The target is a PadR family transcriptional regulator from the Terrabacteria group. Its binding site spans a helical surface and two strands joined by a loop, mixing aromatic rings and prolines with charged side chains.

Target sequence: MVLGTARKPVPELSRGVVEHCVLSLVRDEPSYAFEIVRVLGSRGLVTSEGTIYPLLARLRRDGLVSTIWRESDAGPPRRYYRITTAGRQILDTFVADWASFRDAVDALLPAATLNEVQ

Starting minibinder, 91 residues: MKLFEILKKQKMSPKVSKFLLEDEEEKEFLILLEGSLKRKNPEKILEYIIDLFVISGEWEELLEEENFSEEEAEEILEIYINIVKEYIKEN

A model of the two together, with the target as the first chain:
């Protein structure tokens, strides 16, 4: 089918991409805000370090992550974020939707039509 | 002369007082903070706690999750600074 790259799937997925990357980063192990920002920044997923802090607070408010305080040997205690059951459900749905979207786009793009010898 | 006893002496608005004195997560933070003050460089901890609340995300937690006004968040930050300074002075 025809892919409308500037249209329906891309805007909806891009709206939530960074949010779901944060959920994924705290899925298996808790992490703290500086580490989350560092990882996202190293992968070019954020343009400003300050945009992640309001996102983390919103995820906590919405019940998608929970937090605990942990001692840090280098300084004051740090807030660690951990995914909740609700957050995991949201993330799992996004991962499935992303895989379907990615496969559809790859089927039409030159790099996606490379059926690499894997 | 524990950090919590110093906190109890602070003048606080009622909502701030309830949060700082009764919230279980804040109690846990204070326990860990006092442990850090005993075992580490307290002046560095004071410097970093200001950064933690002003620059690195705790401000947003107060506004978004705890629904404090900016004035109340400033009160909370000021209280944390004061109690750490008083702890350092007493030790």

All structures and binding outcomes here come from computation, and none from measurement. Mutations are always in the binder. Each mutant is made from and compared with the reference, the best design so far, initially the starting minibinder.

Q: What happens on changing glutamate 58 to aspartate, in helix 5?

A: The mutant is predicted to bind far worse. Glu58 lies against target Trp69 and forms a salt bridge with target Arg79. Aspartate keeps the charge but is one carbon shorter, so reach may matter, although the mutant has no reliable pose to confirm this.

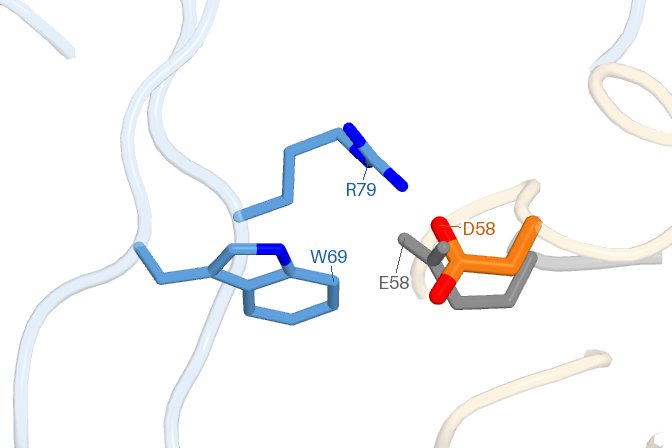
Glutamate 58 (gray) to aspartate (orange), overlaid on the reference pose, with target Trp69 and Arg79 (blue). Each close-up shows one of several predicted models, with close polar atoms joined by dashes; some don't hold up in repeat predictions, and the text doesn't count them.

Q: What about isoleucine 49 to phenylalanine, in helix 4, with glutamate 58 to methionine?

A: Predicted binding is worse, and the binder's placement becomes uncertain. Ile49 only grazes target Pro76. Methionine is long but cannot replace the salt bridge to target Arg79, a plausible cost, though the added ring may share the blame.

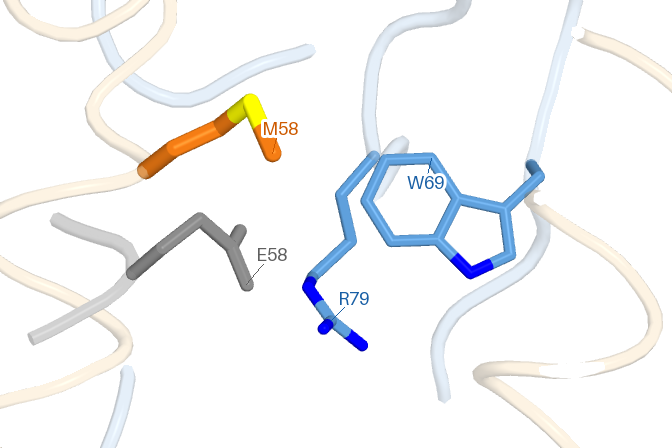
Glutamate 58 to methionine, beside target Trp69 and Arg79.

Q: How does glutamate 58 to proline fare with glutamate 66 to isoleucine, both in helix 5?

A: This pair is predicted to bind worse, with no dependable pose. It removes acids that pair with target Arg79 and Arg60, respectively. Proline, which lacks a backbone amide hydrogen, may also disturb the helix.

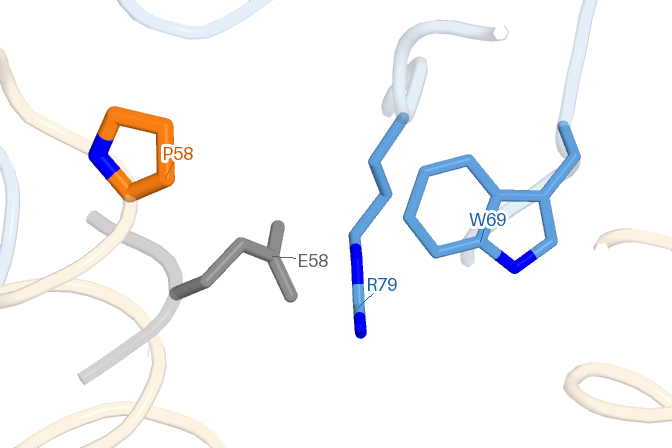
Glutamate 58 to proline, beside target Trp69 and Arg79.

Q: What follows from isoleucine 49 to methionine and serine 56 to arginine, both in helix 4?

A: Predicted binding is about the same, so the reference stays. Met49 settles against target Pro76, and Arg56 reaches target Phe34. Elsewhere, binder Glu58 loses target Trp69 and Arg79, while binder Glu61 forms a salt bridge with that arginine. Gains and losses appear to cancel.

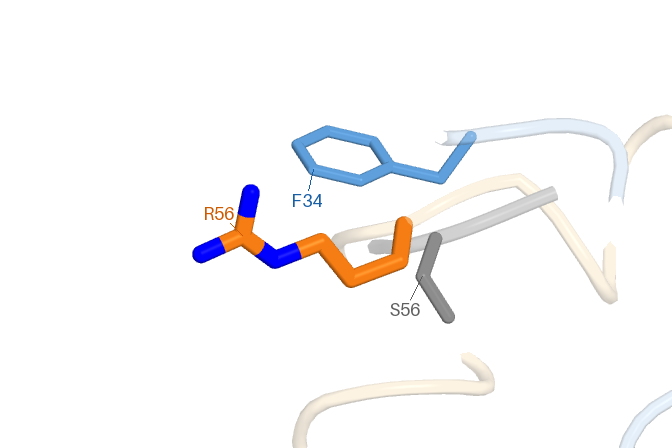
Serine 56 to arginine near target Phe34, with the reference overlaid on the new pose.

Q: Suppose we change glutamate 25 to tyrosine, in helix 3, and glycine 57 to tyrosine, in a loop?

A: The mutant is predicted to bind worse and cannot be placed with confidence. Glu25 pairs with target Arg60 and Arg79 and hydrogen-bonds to target Thr67, while Gly57 just brushes target Tyr53. Either the lost charge or a bulkier, less flexible loop could be responsible.

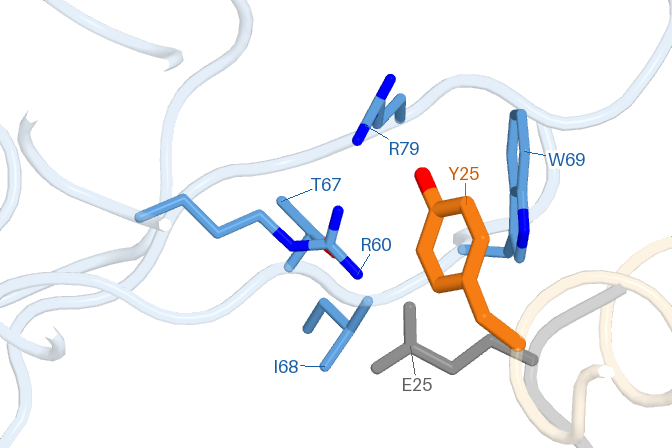
Glutamate 25 to tyrosine, among target Arg60, Thr67, Trp69 and Arg79.

Q: What is the effect of phenylalanine 29 to leucine, in helix 3, with serine 56 to isoleucine?

A: Far worse binding is predicted, without a trustworthy pose. Phe29 rests on target Trp69 and Pro77, whereas Ser56 hardly meets the target. Losing a flat aromatic face against those rings is a likely cost, but neither mutation is isolated.

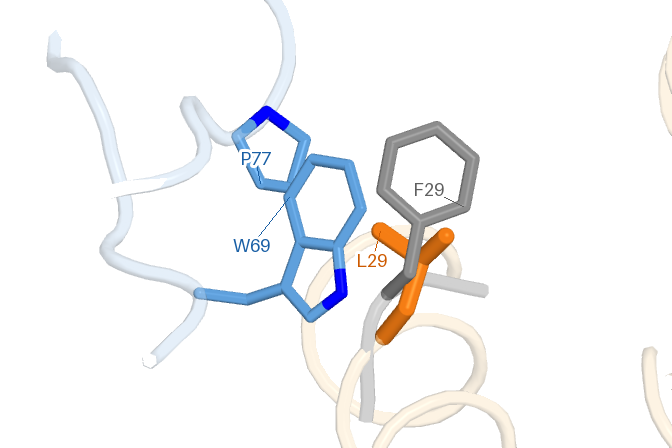
Phenylalanine 29 to leucine, beside target Trp69 and Pro77.

Q: And leucine 32 to lysine, in helix 3, with glutamate 60 to glutamine, in helix 5?

A: This mutant is predicted to bind far worse, and its position is unresolved. Leu32 covers target Trp69, Arg70 and Pro77, and Glu60 lies against target Tyr53 and Pro54. A charge probably suits the greasy patch around Leu32 poorly, though neutralizing Glu60 may also matter.

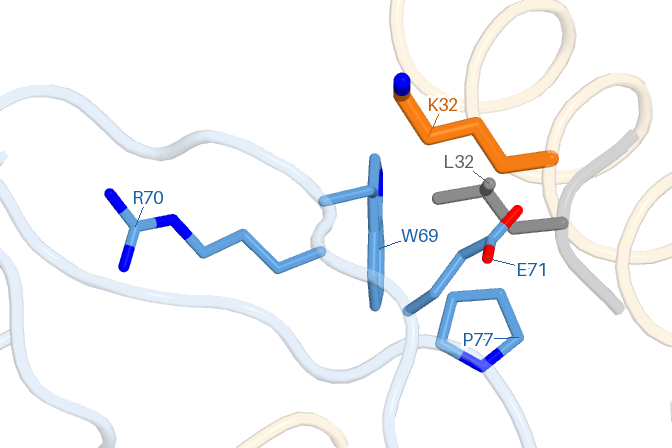
Leucine 32 to lysine, among target Trp69, Arg70, Glu71 and Pro77.

Q: What does serine 56 to aspartate do alone?

A: It is predicted to bind far better, and this mutant becomes the reference. Serine only skims target Ala33 and Tyr53, whereas aspartate lies against target Arg78 and forms a salt bridge. That charge pair seems to outweigh easily the lost contact between binder Tyr48 and target Pro76.

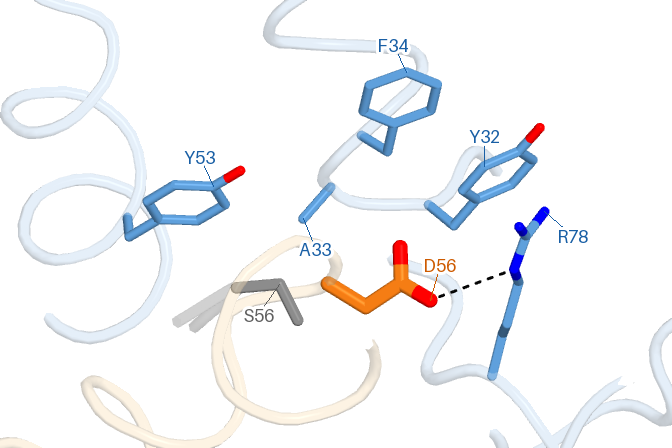
Serine 56 to aspartate, among target Ala33, Phe34, Tyr53 and Arg78.

Q: What comes of glycine 35 to lysine, in helix 3, with glutamate 65 to tyrosine, in helix 5?

A: Better binding is predicted, and both mutations carry forward. Gly35 has no steady partner, but Lys35 forms a salt bridge with target Glu71, which binder Lys40 gives up. Tyr65 still lies along target Arg60 and Arg61, though without glutamate's hydrogen bond to the latter's backbone. Aromatic rings often sit well against arginine, so either mutation could contribute.

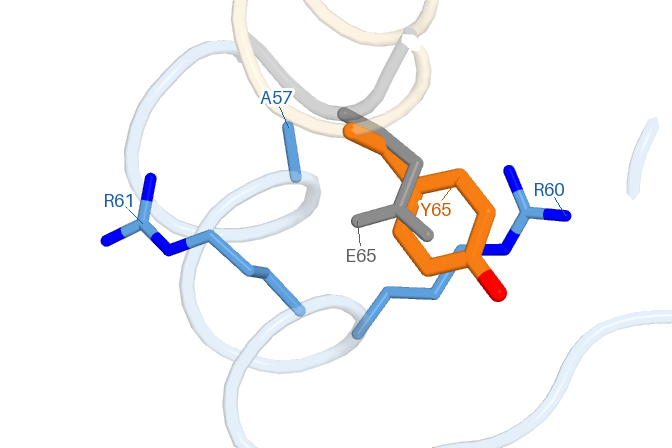
Glutamate 65 to tyrosine, beside target Ala57, Arg60 and Arg61.

Q: How does leucine 32 to tryptophan compare?

A: The mutant is predicted to bind worse. Trp32 keeps target Pro77 but exchanges target Trp69 and Arg70 for Glu71. Binder Leu33 and Lys35 also lose packing contacts, suggesting that the large ring displaces its neighbors.

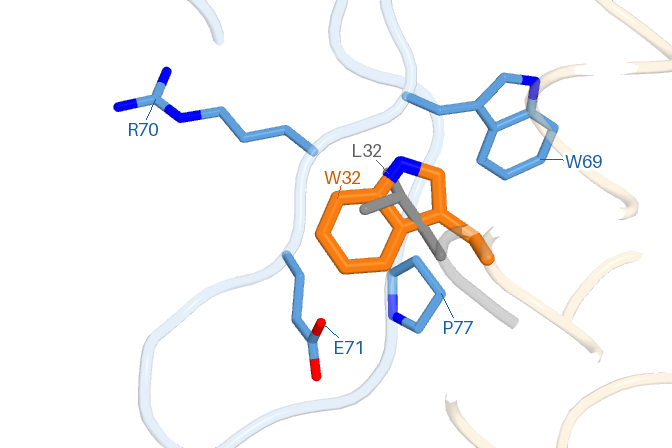
Leucine 32 to tryptophan, among target Trp69, Arg70, Glu71 and Pro77.

Q: What about aspartate 56 to isoleucine with tyrosine 65 to tryptophan?

A: Predicted binding is far worse. Asp56 hydrogen-bonds to the backbone of target Phe34 in this reference, while Ile56 makes only glancing contact with target Ala33 and Tyr53. Trp65 retains target Arg60 and Arg61, so the lost aspartate is the likelier cause.

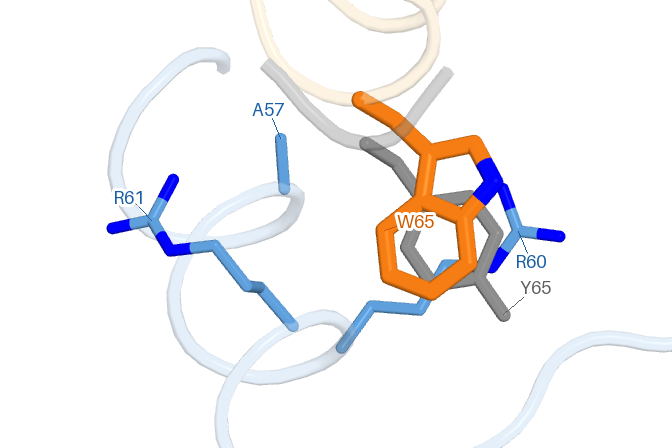
Tyrosine 65 to tryptophan, beside target Ala57, Arg60 and Arg61.

Q: What happens on changing phenylalanine 29 to methionine?

A: The mutant is predicted to bind about equally well and is not kept. Met29 holds on to target Trp69 but leaves target Pro77. A long, flexible nonpolar chain can apparently stand in for the ring.

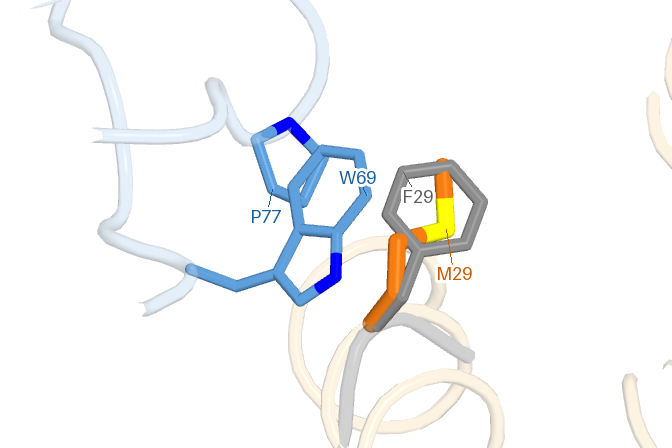
Phenylalanine 29 to methionine, beside target Trp69 and Pro77.

Q: Suppose we change lysine 40 to isoleucine, in a loop, and glutamate 64 to arginine, in helix 5?

A: Predicted binding is essentially unchanged, and the reference stands. Position 40 trades hydrogen bonds to the backbone of target Ser72 and Asp73 for nonpolar contact with target Ala74 and Gly75. Binder Arg39 picks up target Ser72, perhaps compensating. Arg64 touches target Ala57, as glutamate does.

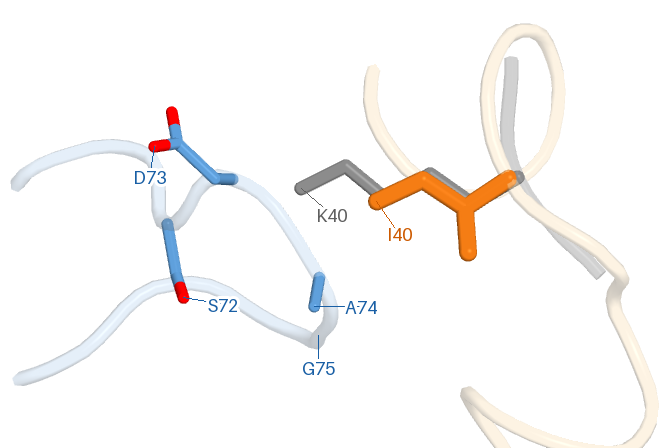
Lysine 40 to isoleucine, along target Ser72, Asp73, Ala74 and Gly75.

Q: What does isoleucine 55 to valine do, in helix 4?

A: It makes little difference to predicted binding, and isoleucine stays. The shorter valine loses target Phe34 but preserves the backbone hydrogen bond to target Tyr53, so the extra carbon seems to contribute little.

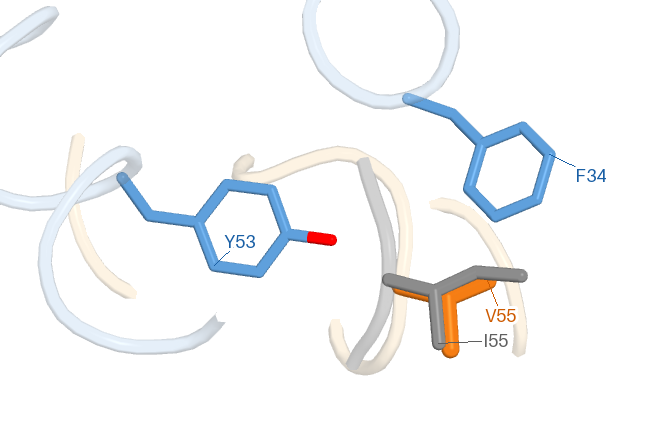
Isoleucine 55 to valine, beside target Phe34 and Tyr53.

Q: How does phenylalanine 29 to tryptophan fare alongside glutamate 61 to glutamine, the latter in helix 5?

A: The pair is predicted to bind better and becomes the reference. Trp29 keeps target Trp69 and Pro77 and adds a hydrogen bond to the proline's backbone, which phenylalanine's ring cannot donate. Gln61 replaces a salt bridge to target Arg60 with a hydrogen bond and still bonds to target Tyr81. Their separate contributions are unknown.

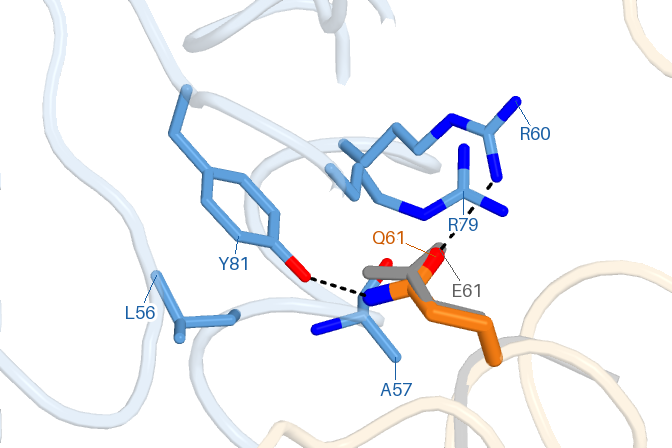
Glutamate 61 to glutamine, among target Ala57, Arg60, Arg79 and Tyr81.

Q: What follows from tryptophan 29 to phenylalanine with tyrosine 65 to glutamate?

A: Far worse binding is predicted. Phe29 loses the hydrogen bond to target Pro77. Glu65 still contacts target Arg60 and Arg61 and regains a bond to the latter's backbone, which apparently does not make up for removing the tryptophan and tyrosine together.

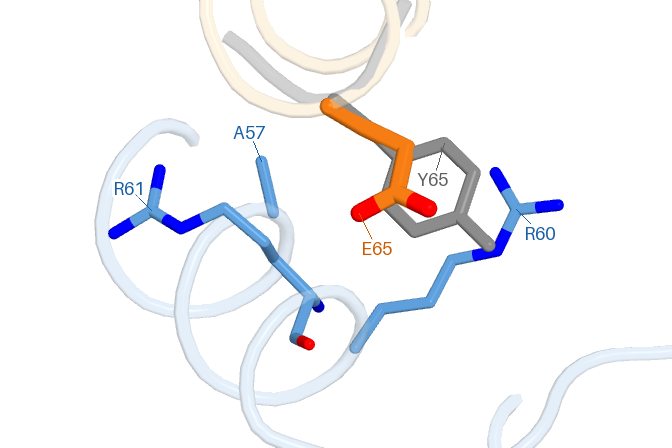
Tyrosine 65 to glutamate, beside target Ala57, Arg60 and Arg61.

Q: And tyrosine 48 to serine, in helix 4, with tyrosine 65 to glutamate?

A: This mutant is predicted to bind worse. Tyr48 lies over target Ala74 and Gly75, a loop that serine scarcely reaches, while Glu65 again contacts target Arg60 and Arg61. Lost aromatic surface at either position could explain the result.

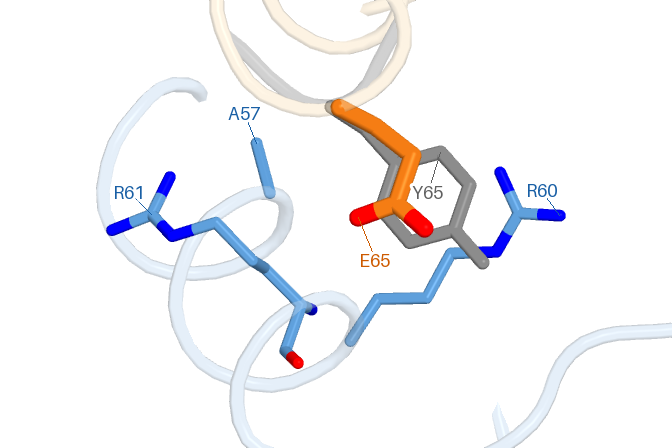
Tyrosine 65 to glutamate, with target Ala57, Arg60 and Arg61.

Q: What is the effect of aspartate 56 to arginine with tyrosine 65 to tryptophan?

A: The prediction is far worse binding, with no settled pose. Asp56 engages target Arg78 and the backbone of target Phe34, and Tyr65 lies along target Arg60 and Arg61. Since an earlier mutant tolerates arginine in place of Ser56, losing aspartate's interactions may matter more than charge repulsion. Trp65 could add to the cost.

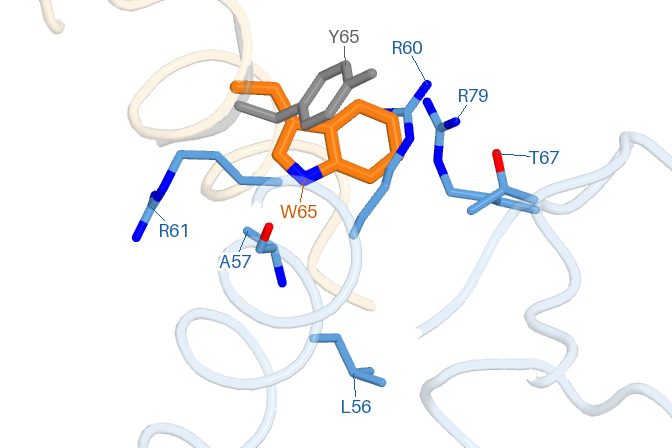
Tyrosine 65 to tryptophan, overlaid on the reference pose, near target Ala57, Arg60 and Arg61.

Q: What does leucine 32 to asparagine do?

A: The mutant is predicted to bind far worse. Asn32 still touches target Pro77 but loses target Trp69, and binder Lys35 loses its salt bridge to target Glu71. A polar amide seems a poor substitute for hydrocarbon against these rings.

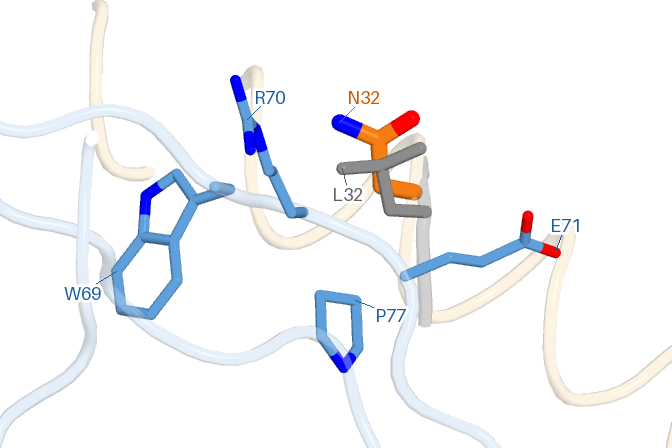
Leucine 32 to asparagine, among target Trp69, Arg70, Glu71 and Pro77.

The best design overall combines phenylalanine 29 to tryptophan, glycine 35 to lysine, serine 56 to aspartate, glutamate 61 to glutamine and glutamate 65 to tyrosine. It has a confidently modelled interface and is predicted to bind far better than the start.

Final sequence: MKLFEILKKQKMSPKVSKFLLEDEEEKEWLILLEKSLKRKNPEKILEYIIDLFVIDGEWEQLLEYENFSEEEAEEILEIYINIVKEYIKEN

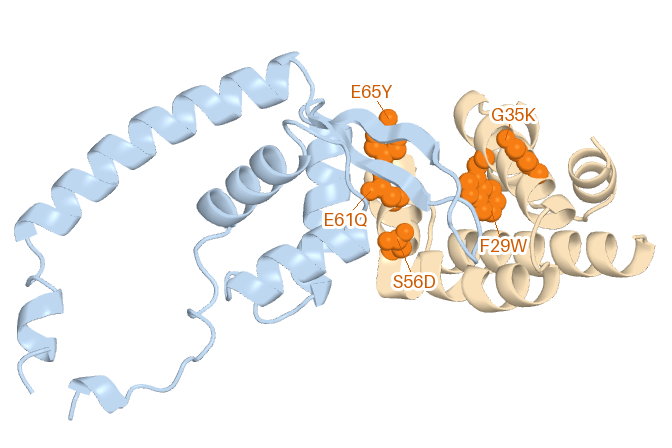
The final complex, with the target pale blue, the binder pale orange and side chains that differ from the start as orange spheres.

The predictions most clearly favor aspartate at binder position 56, facing target Arg78 and the Phe34 backbone; glutamate at 58, long enough to reach target Arg79; and a medium-sized nonpolar leucine at 32, against target Trp69 and Pro77. With evidence only from paired mutations, they also favor binder Trp29 on that same patch, Lys35 opposite target Glu71, Tyr48 over the target loop, and binder Glu25, Gln61 and Tyr65 around target Arg60.

Binder positions 40, 55 and 64 tolerate the substitutions tried, and 29 accepts methionine in place of phenylalanine. The predictions disfavor removing the acid at 56, shortening or neutralizing the one at 58, and placing a polar, charged or oversized side chain at 32.